# Antibody substitutions against a P/Homo B domain

The target is the P/Homo B domain of the dibasic-processing endoprotease from Schizosaccharomyces pombe.

Target sequence: VNPQTWLIAPEINVNKSFGSVNNETITEMVSEFTVTKDMIEKSNFKRLEHVTVRVCIPFNRRGALEILLESPSGIRSILASERPYDENSKGFLDWTFMTVQHWAEPPEGVWKLLVNDRSGGKHEGTFENWQLALWGESEN

Starting antibody Fv, numbered sequentially along each chain: VH: EVQLVESGGGLVQPGGSLRLSCAASGFTFSDYPMNWVRQAPGKGLEWVSWINKKGINIYYADSVKGRFTISRDNAKNSLSLQMNSLRDEDTAVYYCARDIFLRGDYYIDVWGQGTTVTVSS VL: DIQMTQSPSSVSASVGDRVTITCRASQGIDNELAWYQQKPGKAPKFLIYAASNLQSGVPSRFSGSGSGTDFTLTISSLQPEDFATYYCLQNYRFPYTFGGGTKVEIK

A model of the two together, with the target as the first chain:
Amino acid sequence: VNPQTWLIAPEINVNKSFGSVNNETITEMVSEFTVTKDMIEKSNFKRLEHVTVRVCIPFNRRGALEILLESPSGIRSILASERPYDENSKGFLDWTFMTVQHWAEPPEGVWKLLVNDRSGGKHEGTFENWQLALWGESEN
Amino acid sequence: EVQLVESGGGLVQPGGSLRLSCAASGFTFSDYPMNWVRQAPGKGLEWVSWINKKGINIYYADSVKGRFTISRDNAKNSLSLQMNSLRDEDTAVYYCARDIFLRGDYYIDVWGQGTTVTVSS
Amino acid sequence: DIQMTQSPSSVSASVGDRVTITCRASQGIDNELAWYQQKPGKAPKFLIYAASNLQSGVPSRFSGSGSGTDFTLTISSLQPEDFATYYCLQNYRFPYTFGGGTKVEIK
């Protein structure tokens, strides 16, 4: 019997410009959210199954973005890889990624979203916000 | 009308220095990345350097890296190329060129008429 | 670095002929390729962007095609004013690189 539960983190507002407006040729933006013991207990969370990440990252060449999620265990999943054919000039607007790469990992601790501009600073955009959600099996 | 005018070319000895300038008019200069492209006598086009619209992100061809410095002054609508430690192979016509954003990427669309640099004993 | 191999290096053709020029990239560049026309003593002129899109004011006898590594510029009916050298440029990755050029001569 596998009852289900979830933990929806608050939206994190970053609002930081990156790419061609920064001093760095390749820019890695990092934003963190800590899943606390209280959060795990309130959601009655037993075992992590999948993770969703909703982002808003306007960027003038979407295919140049690489987005990674790092779990508290230090395991990284690729939410978006560089896609040379993706010439979209609006970016990831209110876009939800899902990954099962963190199945059964301990959910408590620091989750990191890494946003990297693979265009070498030719393009530009803004890391506006993101929201983590954990989905899985409950104790009850 | 969109216009780019290069200046500062001339004759210089190997190991010498020159500073090229490019005056931009007819468009909002600060909205556009810029390039230098050169062409040796009787040869093809060679990309030299690129600078983003803010003047912060910069790239060079390997053949000039460490010797050439691209810069821009958005208040004066000017692009510059400082050329140091000049060599015989740097002899070329140097073009100032604008990037325009089209279909998700930048393309060189407007070129100046060029300024000639001759490196000779 | 991405090398652009352009062929032929020159072509002689008559007015009205169909002329085809090719560029080959040393790795995939999607459609991030532009074509330029240069007449003797003049700056290059922008013809085509994103492999196949004609810039405003370019005659419709010019067309571009290709993606990945193999690209072509075609002049469907050569005119006297088309005597020039043509260059491709990849803008996929820095450093930007030009092809070696193709000189089109009217005969």

All structures and binding changes described here are computed predictions, not experimental observations.

## 1. VH Ile56Thr

Will the target be bound less tightly after VH Ile56Thr?

Prediction: No, equally poorly. A small polar side chain replaces a hydrophobic one in CDR-H2, but neither version has a reliable placement on the target. The starting design remains the template, the best design so far, from which each candidate is made.

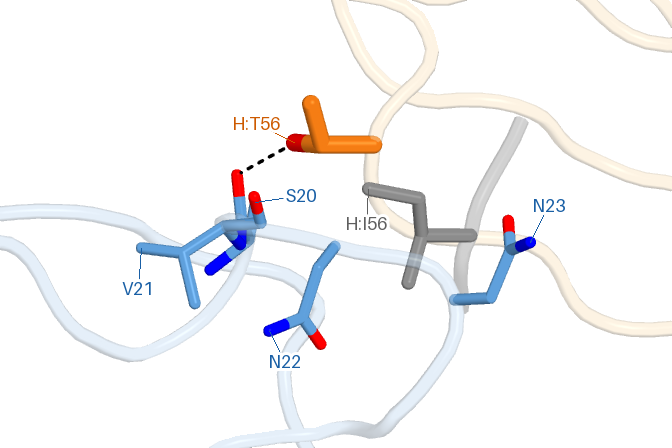
VH Ile56Thr, with the old side chain in gray, the new one in orange, and target Ser20, Val21, Asn22 and Asn23 in blue. Throughout, dashed lines are the polar contacts of just the one model drawn; the text follows the consensus of the predictions, so the two can differ.

## 2. VH Tyr106Glu

Is binding to the target diminished in the VH Tyr106Glu variant?

Prediction: No, it stays just as poor. With an acid in place of this CDR-H3 ring, the binding mode is still uncertain, so no contacts can be compared. The template is unchanged.

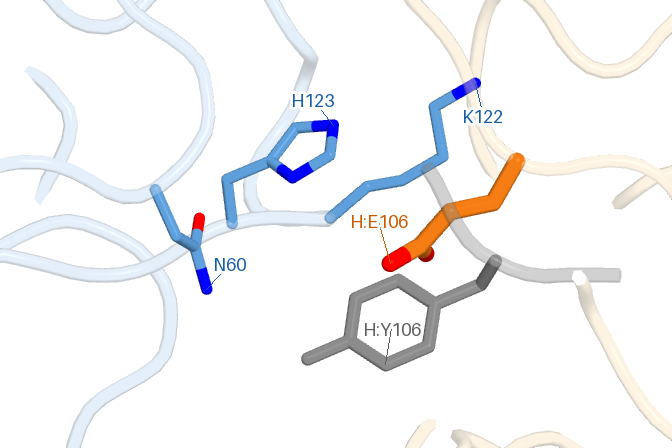
VH Tyr106Glu with target Asn60, Lys122 and His123.

## 3. VH Lys54Ile and VH Arg103His

Suppose VH Lys54Ile and VH Arg103His are introduced together. What happens to binding?

Prediction: Little changes. Reducing the positive charge in CDR-H2 and CDR-H3 still gives no trustworthy complex, and neither substitution is kept.

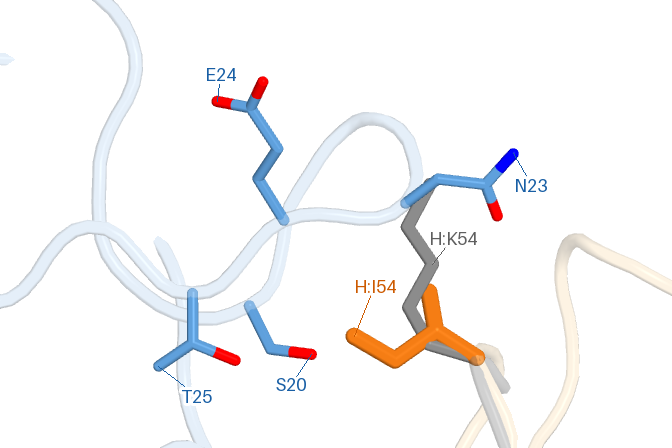
VH Lys54Ile, with the old binder overlaid on the new pose, and target Ser20, Asn23, Glu24 and Thr25.

## 4. VL Asp30Tyr

How is binding affected by VL Asp30Tyr?

Prediction: Positively, by a large margin. The previously uncertain complex becomes well defined, with the new CDR-L1 tyrosine resting against target Pro84 and Tyr85. Proline and tyrosine rings offer broad nonpolar faces, which probably suit an aromatic partner much better than a short, charged aspartate. This candidate becomes the template.

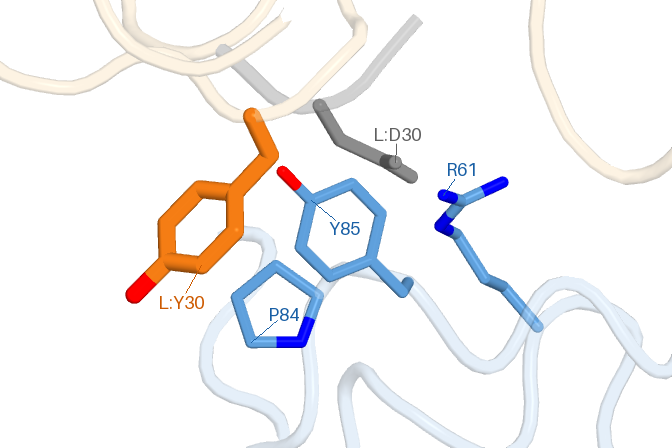
VL Asp30Tyr with target Arg61, Pro84 and Tyr85.

## 5. VL Glu32Gln

What does VL Glu32Gln do to binding?

Prediction: It strengthens binding. The CDR-L1 glutamate forms a salt bridge with target Arg61, whereas the similarly sized but neutral glutamine only grazes target Arg61 and Pro84. VH Asp105 also loses its packing against that arginine. These losses do not explain the gain. The candidate becomes the template.

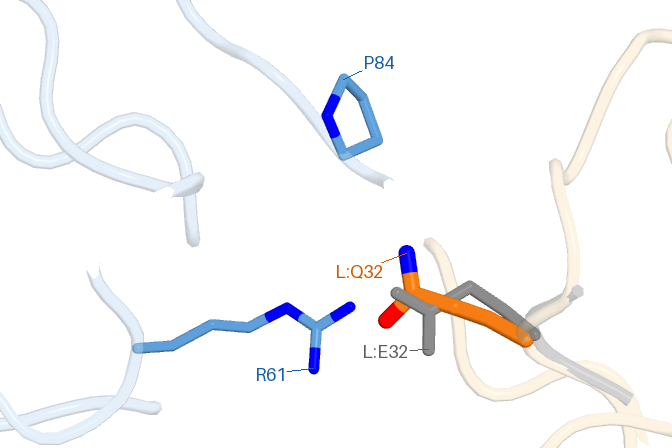
VL Glu32Gln with target Arg61 and Pro84.

## 6. VH Lys53Tyr

Is VH Lys53Tyr deleterious to binding of the target?

Prediction: No, it is about neutral. In CDR-H2, a salt bridge to target Glu124 gives way to a hydrogen bond and packing with the same residue, which may compensate. Elsewhere, VL Arg93 nears the like-charged target Arg118, and VH Tyr106 loses its hydrogen bond to target Asn60. The template keeps lysine.

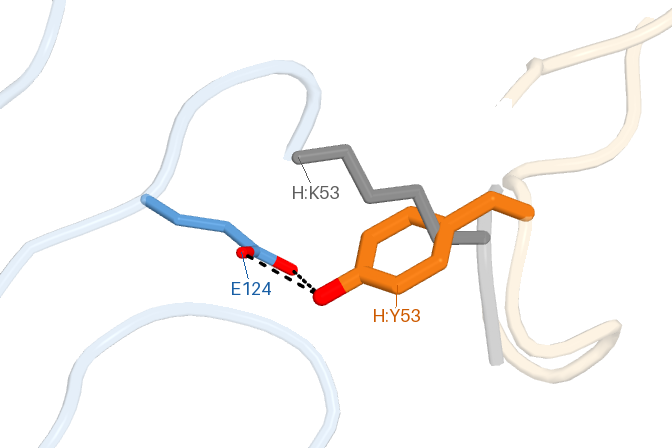
VH Lys53Tyr with target Glu124.

## 7. VL Asn31Gln and VL Arg93Val

Will the target be bound less tightly after VL Asn31Gln and VL Arg93Val?

Prediction: No, about equally tightly. The longer CDR-L1 amide retains contact with target Tyr85 and adds a hydrogen bond to target Glu87. In CDR-L3, valine gives up arginine's salt bridge to target Glu82 and finds no lasting partner. Gain and loss may cancel, but neither substitution is tested alone. Neither is carried forward.

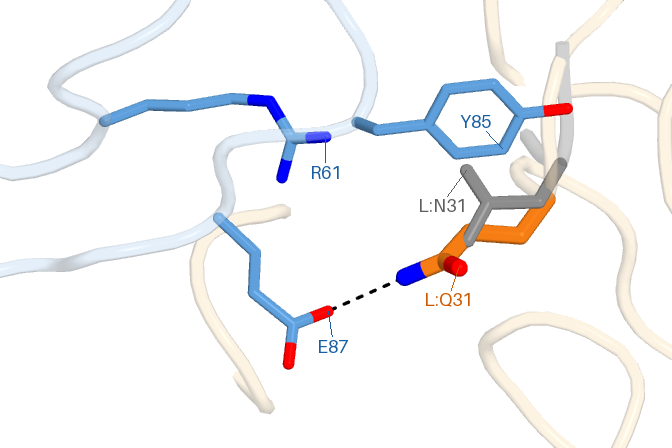
VL Asn31Gln with target Arg61, Tyr85 and Glu87.

## 8. VH Tyr106Leu

Is binding to the target diminished in the VH Tyr106Leu variant?

Prediction: Yes, probably. The CDR-H3 tyrosine hydrogen-bonds to target Asn60 and lies against target Lys122 and His123. Leucine keeps only the lysine contact, suggesting that hydrophobic bulk alone cannot replace a ring with a polar tip. Tyrosine stays.

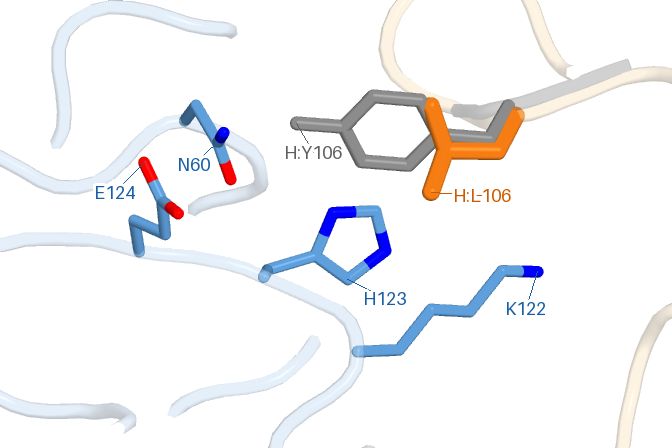
VH Tyr106Leu with target Asn60, Lys122, His123 and Glu124.

## 9. VH Asn57Ser and VL Asn91Trp

Suppose VH Asn57Ser and VL Asn91Trp are both introduced. What happens to binding?

Prediction: It weakens greatly. In CDR-H2, asparagine touches target Thr25 and hydrogen-bonds to the backbone of target Gly120 and Gly121. Serine instead contacts target Ser20 and the Asn22 backbone, and neighboring contacts rearrange. In CDR-L3, tryptophan preserves the hydrogen bond from its own backbone to target Lys122. Lost anchoring, added bulk or both could be responsible. The template is unchanged.

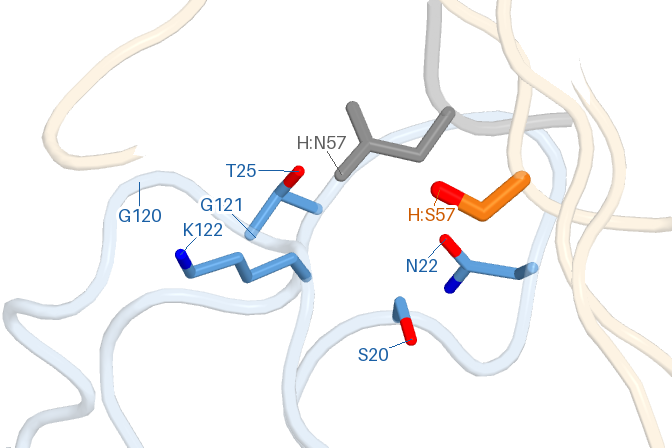
VH Asn57Ser with target Ser20, Asn22, Thr25, Gly120, Gly121 and Lys122.

## 10. VL Asn91Gln

How is binding affected by VL Asn91Gln?

Prediction: Negatively. The backbone here still hydrogen-bonds to target Lys122. VL Arg93 gains a hydrogen bond to the backbone of target Arg118, while VH Asp105 loses one to target His123. The longer side chain may disturb its neighbors, though the contacts give no clear cause. Asparagine stays.

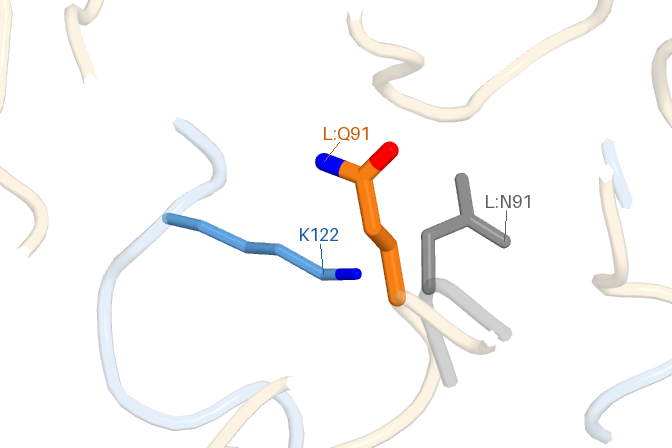
VL Asn91Gln with target Lys122.

## 11. VH Arg103Glu

What does VH Arg103Glu do to binding?

Prediction: It probably weakens binding. The CDR-H3 arginine forms a salt bridge with target Glu87, whereas glutamate puts negative charge beside it. Repulsion plausibly outweighs a new salt bridge between VH Asp105 and target Arg61. The substitution is not kept.

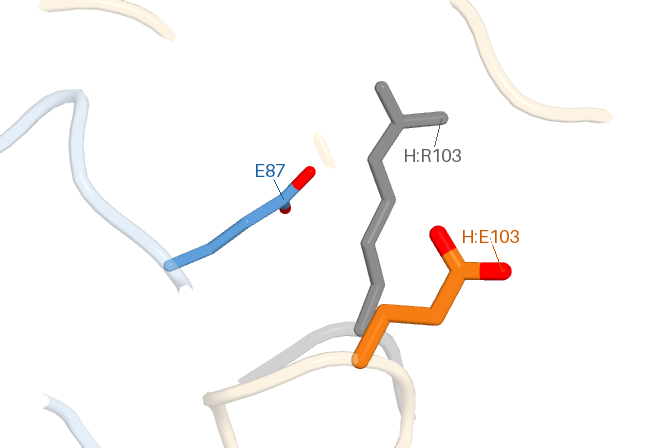
VH Arg103Glu with target Glu87.

## 12. VL Tyr92Val

Is VL Tyr92Val deleterious to binding of the target?

Prediction: Yes, severely. The CDR-L3 tyrosine leans on target Pro84, while valine makes no persistent contact, presumably because it is too short. CDR-H2 also loses contacts with target Ser20 and Asn23 while gaining others, suggesting a shift across the interface. The template stands.

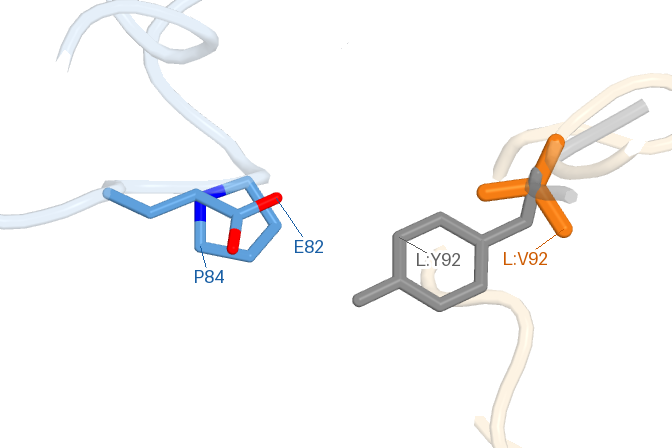
VL Tyr92Val with target Glu82 and Pro84.

## 13. VH Arg103Asn and VH Gly104Gln

Will the target be bound less tightly after VH Arg103Asn and VH Gly104Gln?

Prediction: Yes, far less tightly. In the template, the arginine pairs with target Glu87 and the glycine backbone hydrogen-bonds to target Arg61. The candidate can no longer be placed reliably. CDR-H3 may need the charge, or a backbone shape that glycine permits, but the effects cannot be separated. Both substitutions are set aside.

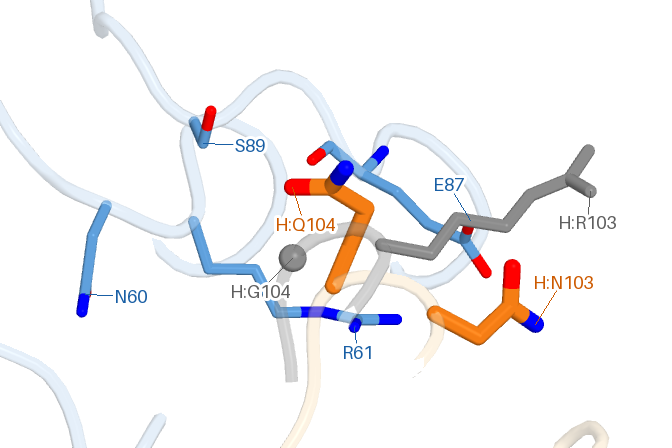
VH Arg103Asn and VH Gly104Gln with target Asn60, Arg61, Glu87 and Ser89.

## 14. VH Ile56Thr

Is binding diminished when VH Ile56Thr is made in the current template?

Prediction: No, it is essentially undiminished. Isoleucine sits against target Ser20, Asn23 and Glu24. Threonine still touches target Ser20 and Asn23, hydrogen-bonds to that serine, and bonds through its backbone to target Thr25. These polar contacts may offset the reduced packing and the loss of the salt bridge between VH Arg103 and target Glu87. Isoleucine stays.

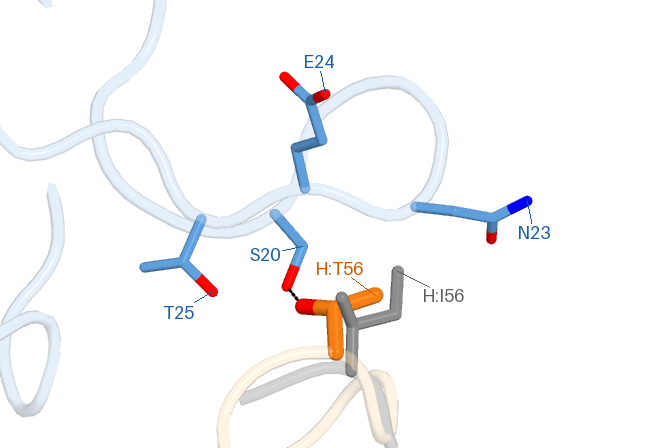
VH Ile56Thr with target Ser20, Asn23, Glu24 and Thr25.

## 15. VL Asn91Asp

Suppose VL Asn91Asp is introduced. What happens to binding?

Prediction: It weakens. The backbone hydrogen bond to target Lys122 again survives, while CDR-H2 contacts reshuffle around target Ser20, Asn23 and Thr25. Since both the similarly sized aspartate and the longer glutamine fare worse, this position seems to prefer a short, neutral side chain. The template is unchanged.

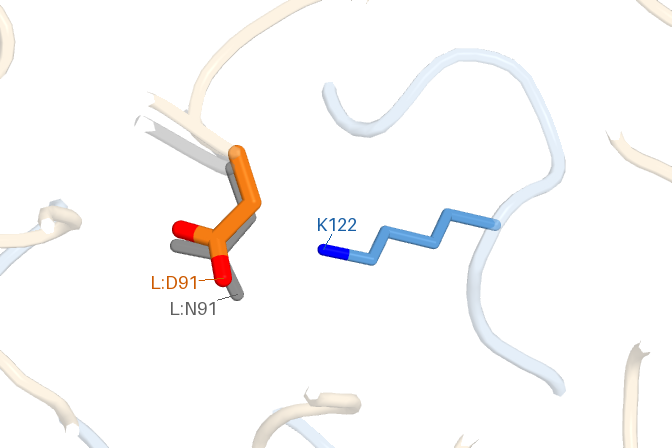
VL Asn91Asp with target Lys122.

## 16. VL Tyr30Ile

How is binding affected by VL Tyr30Ile?

Prediction: Negatively. Like tyrosine, isoleucine touches target Pro84 and Tyr85, but VL Tyr92 and VL Asn31 lose their hold on that patch. A flat ring probably supports the surrounding packing better than a branched chain does. Tyrosine stays.

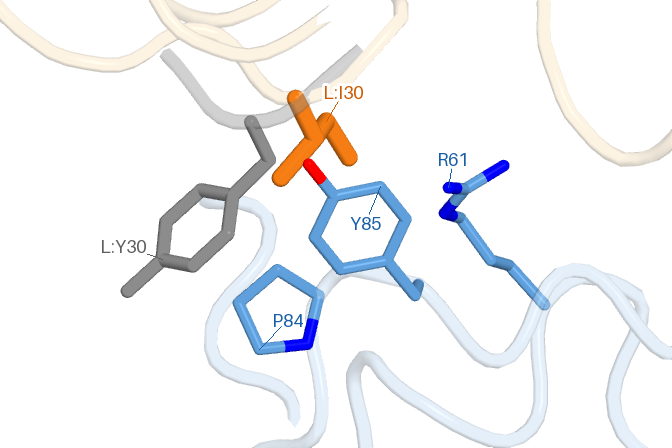
VL Tyr30Ile with target Arg61, Pro84 and Tyr85.

## 17. VH Arg103Lys and VL Tyr92Arg

What do VH Arg103Lys and VL Tyr92Arg together do to binding?

Prediction: They strengthen it. Lysine preserves the salt bridge to target Glu87 and also packs against it. The new VL arginine maintains tyrosine's contact with target Pro84 and adds a salt bridge to target Glu82. A long chain with a positive tip plausibly suits a proline near an acid, although neither substitution can be credited alone. Both are kept.

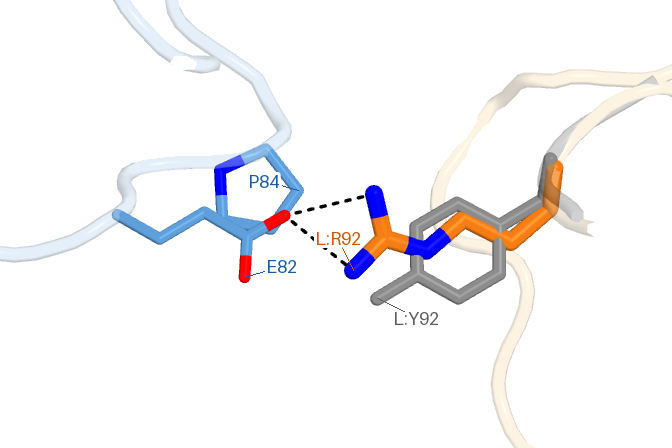
VL Tyr92Arg with target Glu82 and Pro84.

## The best design

Candidate 17 ranks highest, with predicted binding far better than that of the starting design. It carries VH Arg103Lys with VL Asp30Tyr, Glu32Gln and Tyr92Arg, and its interface is modeled with confidence.

Final sequence: VH: EVQLVESGGGLVQPGGSLRLSCAASGFTFSDYPMNWVRQAPGKGLEWVSWINKKGINIYYADSVKGRFTISRDNAKNSLSLQMNSLRDEDTAVYYCARDIFLKGDYYIDVWGQGTTVTVSS VL: DIQMTQSPSSVSASVGDRVTITCRASQGIYNQLAWYQQKPGKAPKFLIYAASNLQSGVPSRFSGSGSGTDFTLTISSLQPEDFATYYCLQNRRFPYTFGGGTKVEIK

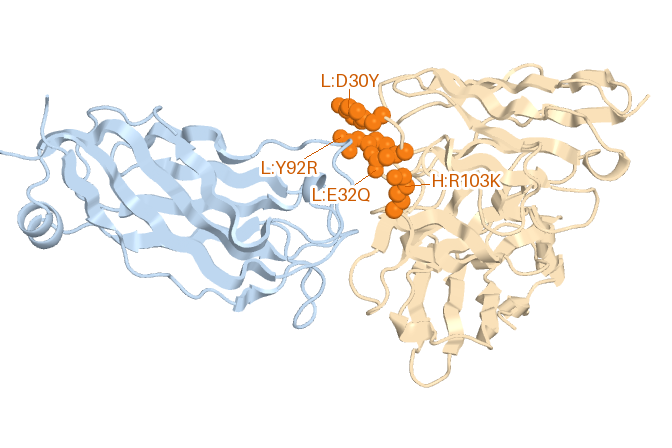
The whole final complex, with the target pale blue, the binder pale orange, and side chains that differ from the start as orange spheres.

## What this target wants from a binder

The predictions most clearly favor covering target Pro84 and Tyr85, with an aromatic ring at VL 30 and a long side chain at VL 92, where arginine also reaches target Glu82. They prefer neutral amides at VL 32 (glutamine) and VL 91 (asparagine), for reasons the contacts leave open.

In CDR-H3, they lean toward positive charge at VH 103, facing target Glu87, and tyrosine at VH 106, spanning target Asn60, Lys122 and His123. VH Gly104 and VH Asn57 make backbone-mediated hydrogen bonds that look worth preserving, although each is changed only alongside another substitution. VH 53 tolerates tyrosine, and VH 56 tolerates threonine.

The predictions argue against aspartate or isoleucine at VL 30, a short side chain at VL 92, extra length or negative charge at VL 91, and probably an acid at VH 103 or leucine at VH 106.